Engineer: The target is a DUF503 domain-containing protein from Aerococcaceae: MLVLVMEISIKLPYANSLKDKRSIRQSLVSQLKKGFSVSVRETAHQEDYQQLHLSLALVCLSELEGEQYAQRIEDFLYDFTLDKSCELQNVIWDILVVE

The starting binder is an antibody Fv: VH: EVQLVQSGAEVKKPGASVKVSCKASGYTFDGYFVHWVRQAPGQGLEWIGGIRPPQGKTKYRRKFQGRVTMTADTSTSTVYMELSSLRSEDTAVYYCTRGLSPYRNFRLAYWGQGTLVTVSS VL: DVQVTQSPSSLSASVGDRVTITCRSSQSISDLALMIEFSWYLHKPGKAPQLLIYGDSDRASGVPDRFSGSGSGTDFTLTISSLQPEDFATYYCLQKLGVQLTFGQGTKVEIK

Modelled complex:
């Protein structure tokens, strides 16, 4: 079984509260699930309203399919951060073989 | 009060360039996308692209890539749109428009008064 | 590029009428269609456009309750429940697909 895993770090320089962060997080998580059918959760920096860290996973049929999804998700994240005035700090991904 | 005040009407010949300004006031300039939308005579609205200060990140409609350049001057809170290699089809009213909020930058909430650009030989 | 088809292109109506304007995206990829968002604008000659609806159904500040937006997937609708004299104008939908914005062709609402 092949699984795409991604770790995503976003800076939120215009968020002034955890409420502001929650609104952005909810929008991002919803769009990731609808657009890519991923499992996704916030896994770090929950108390920092100017940082958002998401982890996601997606089952893939091949390494090529996983790489294509990773690129499409990264392109989407860039566009999302333009719309939300966020800064995409880091995207790390790998394709894991799970026996 | 959010205001976007644009530069005056321009008359240009085909092949020239035009640079329209949009001075923003009544809000913190940084973090808001400013877009440009045009309307040719008898036609509908057409999105050209936008820019977000302070870093000056831009997004252009593909049709205009290579002919349009947008810049922002944070010291004067002014956005500029330059359109080059003008044709008669570029005759239009050009609007600058600001995003609704830093979280909803691609919903066009506040509009300038428009700038008529006429391209004629 | 993605096309946005707005219909009708014009209509004639009387004060008090219910008016419905529809926009449809040409986006064929079903996963991307789930990320389509529409906003609606009113435009009168000599005036700047005015935002009416964003996020498919959210009214902008100061917009009366008679304006409502609805829809999903690739099909979106603006409804004016009871047309008023100030509502005779041209209406535009605006598709947001990520950070690409595409206007519909416009619908001119004229007095009968």
């Amino acid at each position: 079984m092949l699984v795409l895993v991604m770790e995503i770090s976003i800076k939120l320089p215009y968020a002034n509260s955890l409420k502001d962060k929650r609104s952005i997080r909810q929008s991002l998580v919803s769009q990731l699930k609808k657009g890519f059918s991923v499992s996704v959760r916030e896994t770090a920096h929950q108390e920092d309203y100017q940082q958002l860290h998401l982890s996601l996973a997606l089952v893939c049929l091949s390494e090529l399919e996983g790489e294509q999804y990773a690129q499409r998700i990264e392109d989407f994240l860039y566009d999302f951060t333009l719309d939300k005035s966020c800064e995409l700090q880091n995207v790390i991904w790998d394709i894991l073989v799970v026996e | 009060e959010v205001q976007l005040v644009q530069s005056g009407a321009e008359v240009k010949k085909p092949g020239a360039s035009v640079k329209v300004s949009c001075k923003a006031s009544g809000y913190t300039f940084d973090g808001y996308f400013v877009h440009w939308v045009r309307q040719a005579p008898g036609q509908g609205l057409e999105w050209i692209g936008g820019i977000r200060p302070p870093q000056g990140k831009t997004k252009y409609r593909r049709k205009f890539q290579g002919r349009v350049t947008m810049t922002a001057d944070t010291s004067t809170s002014t956005v500029y749109m330059e359109l080059s290699s003008l044709r008669s089809e570029d005759t239009a009213v050009y609007y600058c428009t600001r995003g609704l909020s830093p979280y909803r930058n691609f919903r066009l909430a506040y509009w300038g008064q428009g700038t008529l650009v006429t391209v004629s030989s | 590029d993605v096309q946005v088809t707005q219909s009708p292109s014009s209509l004639s109506a009387s004060v008090g009428d219910r008016v419905t304007i529809t926009c449809r995206s040409s986006q064929s990829i079903s996963d991307l269609a789930l990320m389509i968002e529409f906003s609606w604008y009113l435009h009168k000659p000599g005036k700047a456009p005015q935002l009416l609806i964003y996020g498919d159904s959210d009214r902008a500040s100061g917009v009366p309750d008679r304006f409502s937006g609805s829809g999903s997937g690739t099909d979106f609708t603006l409804t004016i429940s009871s047309l008023q004299p100030e509502d005779f104008a041209t209406y535009y939908c605006l598709q947001k697909l990520g950070v690409q914005l595409t206007f519909g062709q416009g619908t001119k609402v004229e007095i009968k």

How does it sit?

Analyst: All structures and binding effects here are computed, not measured. H: and L: mark the binder's heavy and light chains, unprefixed residues belong to the target, and numbering is sequential along each chain.

The binder gathers around the end of a target helix, at Leu82, Asp83 and Lys84, and the following loop residue, Ser85. CDR-H3 runs along this stretch, with H:Asn105 hydrogen bonding to Asp83 and Ser85. All three heavy-chain CDRs touch Leu82, while H:Arg107 and L:Lys96 form salt bridges with Asp83.

Engineer: H:Phe33 rests against Leu82, and H:Arg104 grazes Asp83. Does H:Phe33Lys with H:Arg104His strengthen binding?

Analyst: No, predicted binding gets far weaker, and no reliable pose emerges. A charged lysine may be a poor neighbour for nonpolar Leu82, though the two changes cannot be separated. The starting design remains the current lead.

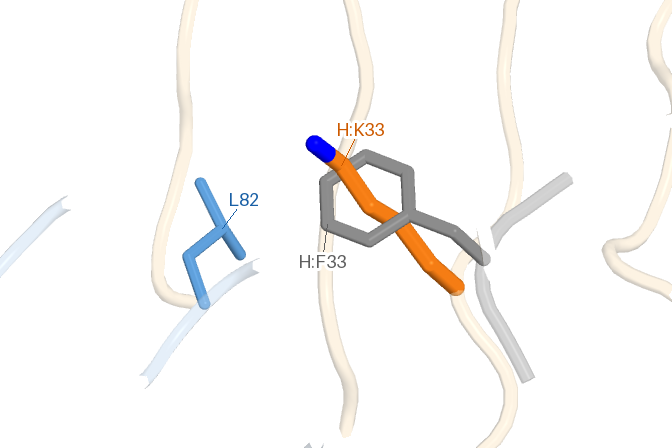
H:Phe33Lys beside Leu82, with the old side chain gray, the new one orange and target residues blue. Throughout, dashed lines are the polar contacts of just the one model drawn; some don't hold up in repeat predictions, and the text doesn't count them.

Engineer: L:Asp31, in CDR-L1, only brushes Lys34 and Gly35. Is binding gained or reduced with L:Asp31Glu?

Analyst: Reduced, sharply, in the prediction, and the binder's placement becomes uncertain. Such faint contacts don't explain why an extra methylene costs so much. The current lead stays.

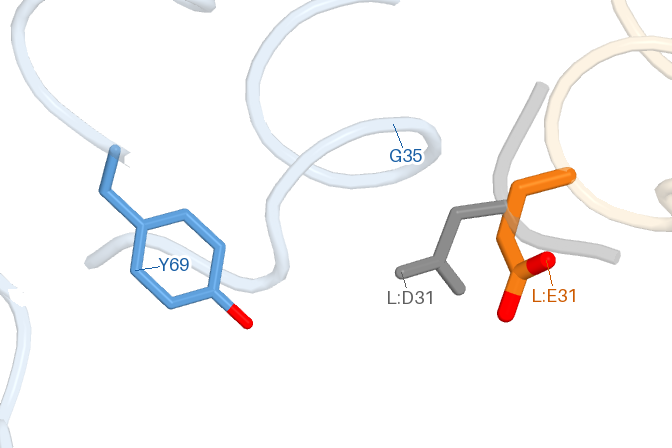
L:Asp31Glu, with Gly35 and Tyr69 of the target.

Engineer: In CDR-H3, the H:Pro102 backbone hydrogen bonds to Ser85. H:Tyr103 bonds to Asp20 and the Tyr14 backbone, leans on Ile24, and reaches Lys84 through its own backbone. Does H:Pro102Ala with H:Tyr103Val reduce affinity?

Analyst: Yes, modelled affinity seems to decrease greatly, so neither is kept. There is no dependable pose, but alanine could loosen the loop, and valine lacks the ring's reach.

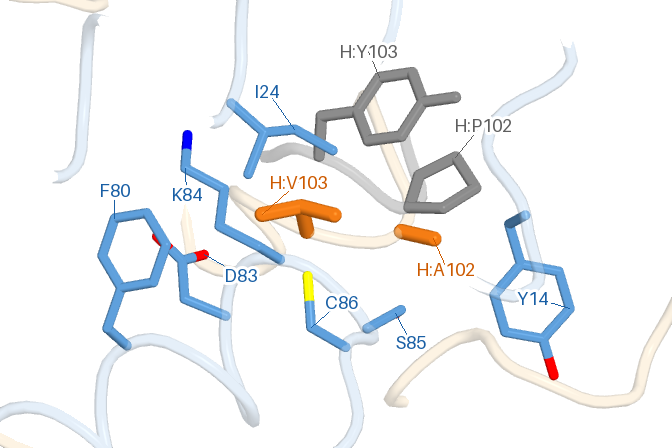
H:Pro102Ala and H:Tyr103Val laid onto the earlier pose, with Tyr14, Ile24, Lys84 and Ser85.

Engineer: L:Gly98, in CDR-L3, has no lasting contact with the target. How does L:Gly98Leu look for binding?

Analyst: Unremarkable, with predicted binding about unchanged. The leucine lies against Phe76 and Asp79 on the helix, but the added contact apparently brings no net benefit. Glycine stays.

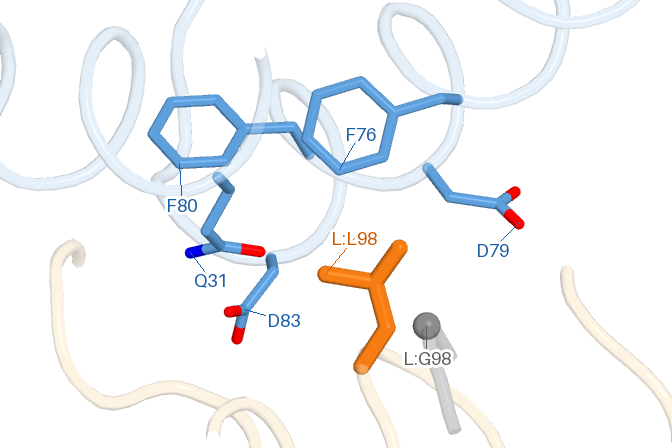
L:Gly98Leu, with Phe76, Asp79 and Phe80.

Engineer: H:Arg107 forms its salt bridge with Asp83, and L:Leu34 sits against the target's Lys34. How does H:Arg107Gly with L:Leu34Asp change affinity?

Analyst: It probably lowers it, by a large computed margin, and the pose is unresolved. Giving up both a charge pair and a nonpolar contact could account for that. Both changes are dropped.

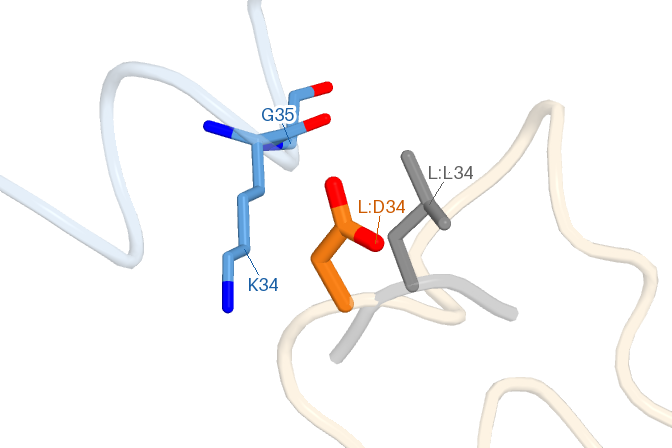
L:Leu34Asp laid onto the earlier pose, with Lys34 and Gly35.

Engineer: H:Pro102Gln alone replaces the proline whose backbone holds Ser85. Does it strengthen binding?

Analyst: No, binding is predicted to get much weaker, with no trustworthy placement. Proline's ring restricts the backbone and may hold it in shape for Ser85, which flexible glutamine would do less well. Proline stays.

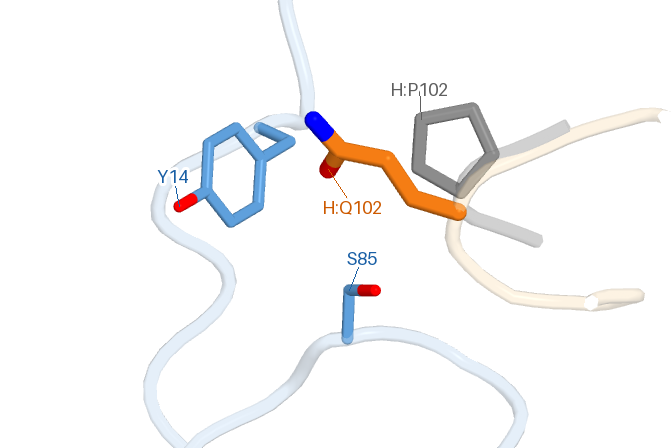
H:Pro102Gln overlaid on the earlier pose, with Tyr14 and Ser85.

Engineer: H:Lys57, in CDR-H2, touches Leu82. H:Phe106 covers Leu82 and Asp83, and its backbone bonds to Asp83. Is binding gained or reduced with H:Lys57Tyr and H:Phe106Tyr?

Analyst: Reduced, with a large predicted loss, so the current lead stands. The complex is too uncertain to read, but a new ring or an added hydroxyl might crowd the space around Leu82.

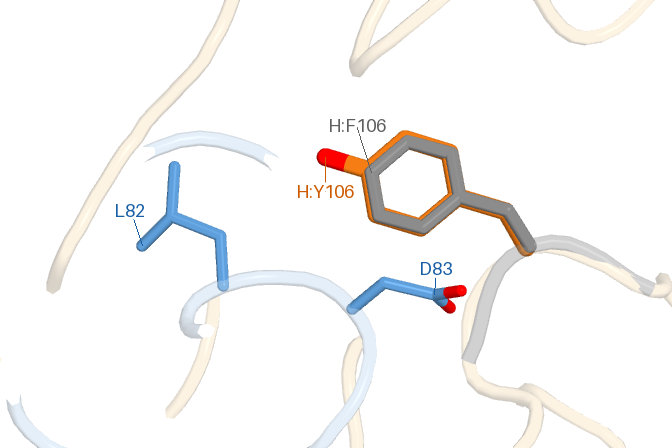
H:Phe106Tyr, with Leu82 and Asp83.

Engineer: H:Pro102Phe puts an aromatic residue at the Ser85 backbone contact. Does it reduce affinity?

Analyst: Yes, computed affinity seems to fall steeply, and the binder finds no clear position. As with glutamine, losing proline's constraint is a plausible cause. The change is discarded.

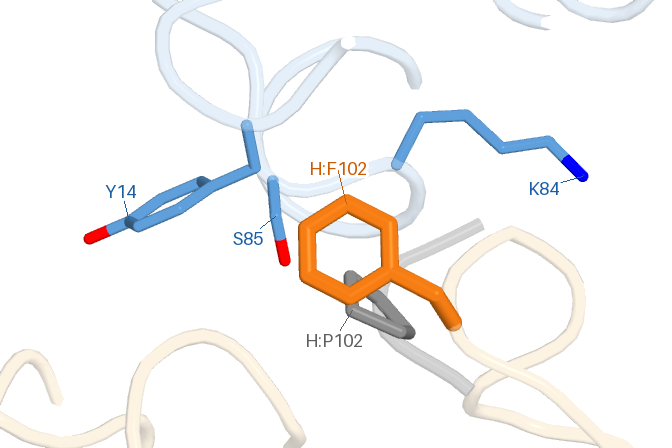
H:Pro102Phe, with Tyr14, Lys84 and Ser85.

Engineer: H:Tyr103 contacts Tyr14, Asp20, Ile24 and Lys84, while L:Asp31 skims Lys34 and Gly35. How does H:Tyr103Lys with L:Asp31Glu look?

Analyst: Poor; modelled binding deteriorates badly, without a credible pose, and the pair is left behind. Lysine may miss the ring's packing, but L:Asp31Glu alone already does comparable harm in this design.

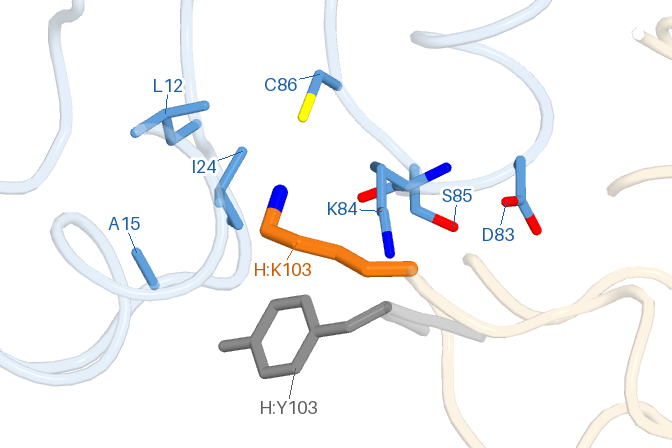
H:Tyr103Lys laid onto the earlier pose, with Ala15, Ile24 and Lys84.

Engineer: H:Phe33Trp enlarges the ring on Leu82, and H:Tyr103Trp the one by Tyr14, Asp20 and Ile24. How do they change affinity together?

Analyst: They probably lower it, with a plain predicted loss. The new contacts are uncertain, though tryptophan may be too bulky at one or both sites. The starting design is still the current lead.

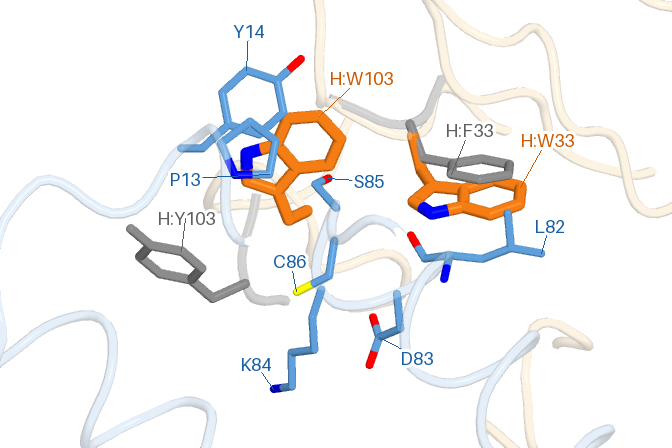
H:Phe33Trp and H:Tyr103Trp overlaid on the earlier pose, with Tyr14, Leu82 and Lys84.

Engineer: H:Gly31, in CDR-H1, hydrogen bonds to Ser85 through its backbone. Does H:Gly31Ala strengthen binding?

Analyst: Yes, it strengthens predicted binding. Alanine keeps that bond and also meets Tyr14, although H:Arg52 loses its bond to the Thr81 backbone. The methyl group probably supplies useful nonpolar contact while needing little room. This becomes the current lead.

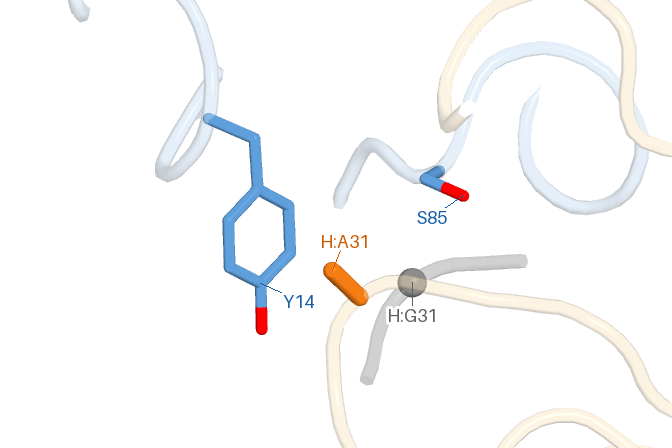
H:Gly31Ala, with Tyr14 and Ser85.

Engineer: In the current lead, H:Arg52 of CDR-H2 lies against Ser85 and bonds to the backbones of Ser85 and Cys86. Is binding gained or reduced with H:Arg52Leu?

Analyst: Gained, the prediction says. Leucine gives up those bonds and nestles against Leu82 and Ser85. Meanwhile H:Lys57 gains hydrogen bonds to Thr81 and the Cys86 backbone, and H:Pro102 touches Tyr14. A nonpolar side chain seems to suit Leu82 while the lysine takes over the polar work. The change carries forward.

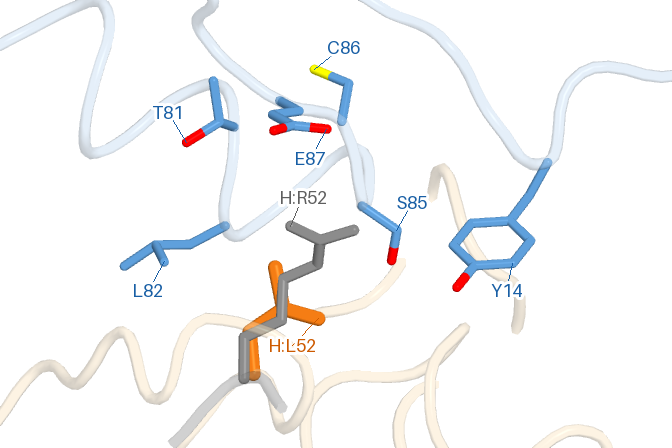
H:Arg52Leu, with Thr81, Leu82, Ser85 and Cys86.

Engineer: H:Tyr103 now holds only Lys84, by packing and a backbone bond, and L:Asp31 has no stable contact. Does H:Tyr103Phe with L:Asp31Glu reduce affinity?

Analyst: No, computed affinity seems to increase, and both join the current lead. Phenylalanine keeps the Lys84 contacts and settles against Tyr14, Ala15, Asp20 and Ile24, although H:Pro102 leaves Tyr14 and L:Ala33 leaves Lys34. Shedding the hydroxyl may let the ring seat better, but this trial doesn't isolate it. The glutamate makes no consistent contact, and why it is tolerated now is unexplained.

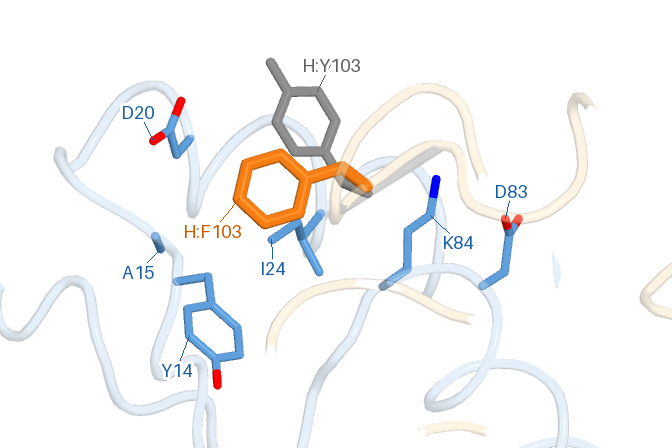
H:Tyr103Phe, with Tyr14, Ala15, Asp20, Ile24 and Lys84.

Engineer: H:Phe106 still covers Leu82 and Asp83, with a backbone bond to the latter, while L:Leu32 has no regular partner on the target. How does H:Phe106Gly with L:Leu32Gly look?

Analyst: Poor; predicted binding deteriorates. H:Gly106 only grazes Asp83, as L:Gly32 does Gly35. H:Arg107 loses its salt bridge, H:Lys57 loses its bonds to Thr81 and Cys86, and H:Arg104 nears the similarly charged Lys84. L:Ala33 gains contact with Gln31 and Phe36, apparently too little to compensate. The missing ring may have braced the interface, though either glycine could loosen its loop. Neither is kept.

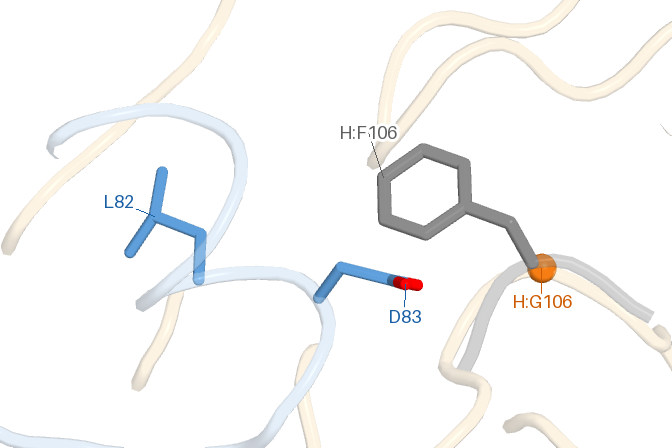
H:Phe106Gly, with Leu82 and Asp83.

Engineer: H:Pro102 retains its backbone bonding to Ser85. How does H:Pro102Leu change affinity?

Analyst: It probably lowers it, going by the prediction. Leucine reaches Tyr14, but the Ser85 bonding disappears, which fits the idea that proline sets the backbone's shape. The current lead is unchanged.

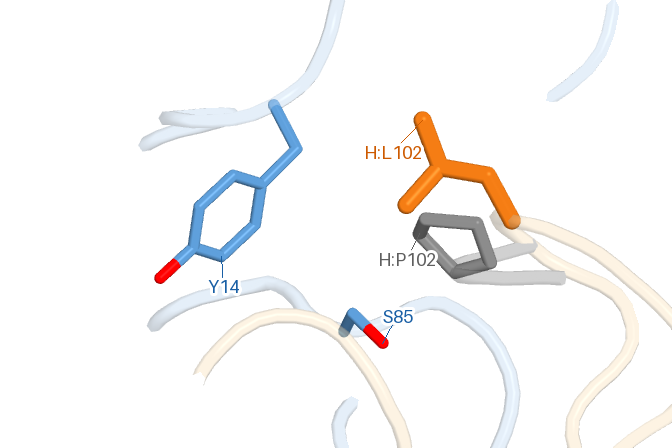
H:Pro102Leu, with Tyr14 and Ser85.

Engineer: H:Phe33 still rests on Leu82, and H:Arg104 just brushes Asp83. Does H:Phe33Val with H:Arg104Asp strengthen binding?

Analyst: Yes, it strengthens modelled binding, and both are kept. Valine preserves the Leu82 contact with less bulk. H:Lys57 trades its bond to the Cys86 backbone for one to the Tyr78 backbone, H:Phe103 stops packing against Lys84, and H:Asn105 loses a bond to the Leu82 backbone. H:Asp104 sits near Asp83, where like charges should repel, so the contacts don't readily explain the gain. Valine may fit better, but neither change can take the credit alone.

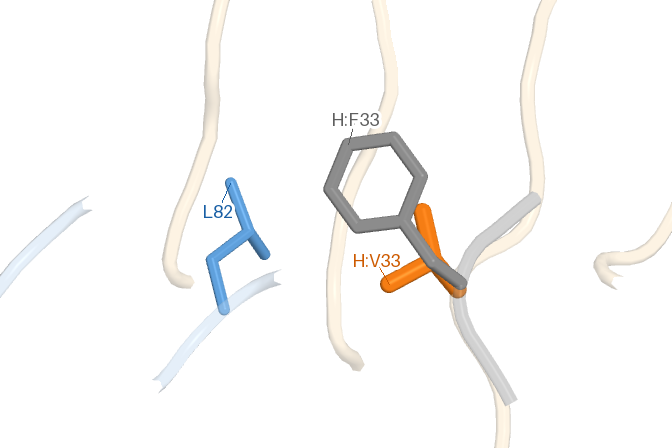
H:Phe33Val, with Leu82.

Engineer: Which design comes out best overall?

Analyst: The one from that trial: VH: EVQLVQSGAEVKKPGASVKVSCKASGYTFDAYVVHWVRQAPGQGLEWIGGILPPQGKTKYRRKFQGRVTMTADTSTSTVYMELSSLRSEDTAVYYCTRGLSPFDNFRLAYWGQGTLVTVSS VL: DVQVTQSPSSLSASVGDRVTITCRSSQSISELALMIEFSWYLHKPGKAPQLLIYGDSDRASGVPDRFSGSGSGTDFTLTISSLQPEDFATYYCLQKLGVQLTFGQGTKVEIK

It carries H:Gly31Ala, H:Phe33Val, H:Arg52Leu, H:Tyr103Phe, H:Arg104Asp and L:Asp31Glu. Its predicted binding is far better than the starting design's, and its interface is modelled with confidence.

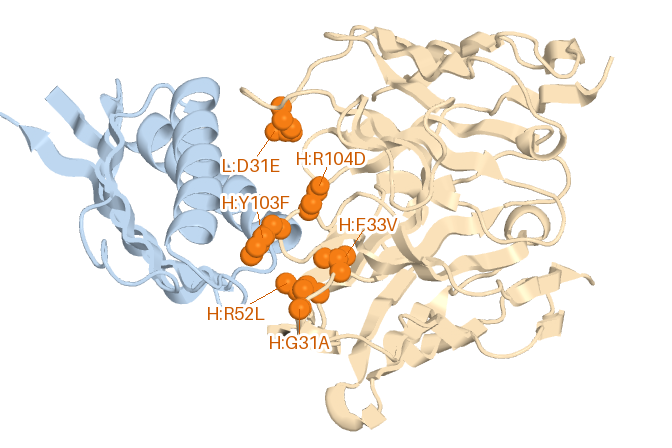
The final complex, with the target pale blue, the binder pale orange and side chains that differ from the start as orange spheres.

Engineer: So what does this target want from a binder?

Analyst: The predictions favor a CDR-H3 shaped to hydrogen bond along Asp83, Lys84 and Ser85, using H:Pro102, H:Phe103 and H:Asn105, with the phenyl ring against Tyr14, Asp20 and Ile24. They favor nonpolar cover for Leu82 from H:Val33, H:Leu52 and H:Phe106, and a small side chain, H:Ala31, at Tyr14. Lysines serve the polar groups around these: H:Lys57 bonds to Thr81 and the Tyr78 backbone, H:Lys59 pairs with Asp79, and L:Lys96 with Asp83.

The clearest thing to avoid is replacing H:Pro102. On the weaker evidence of paired changes, the predictions also disfavor lysine or tryptophan at H:33 and H:103, valine at H:103, tyrosine at H:57, aspartate at L:34, and giving up H:Phe106 or H:Arg107.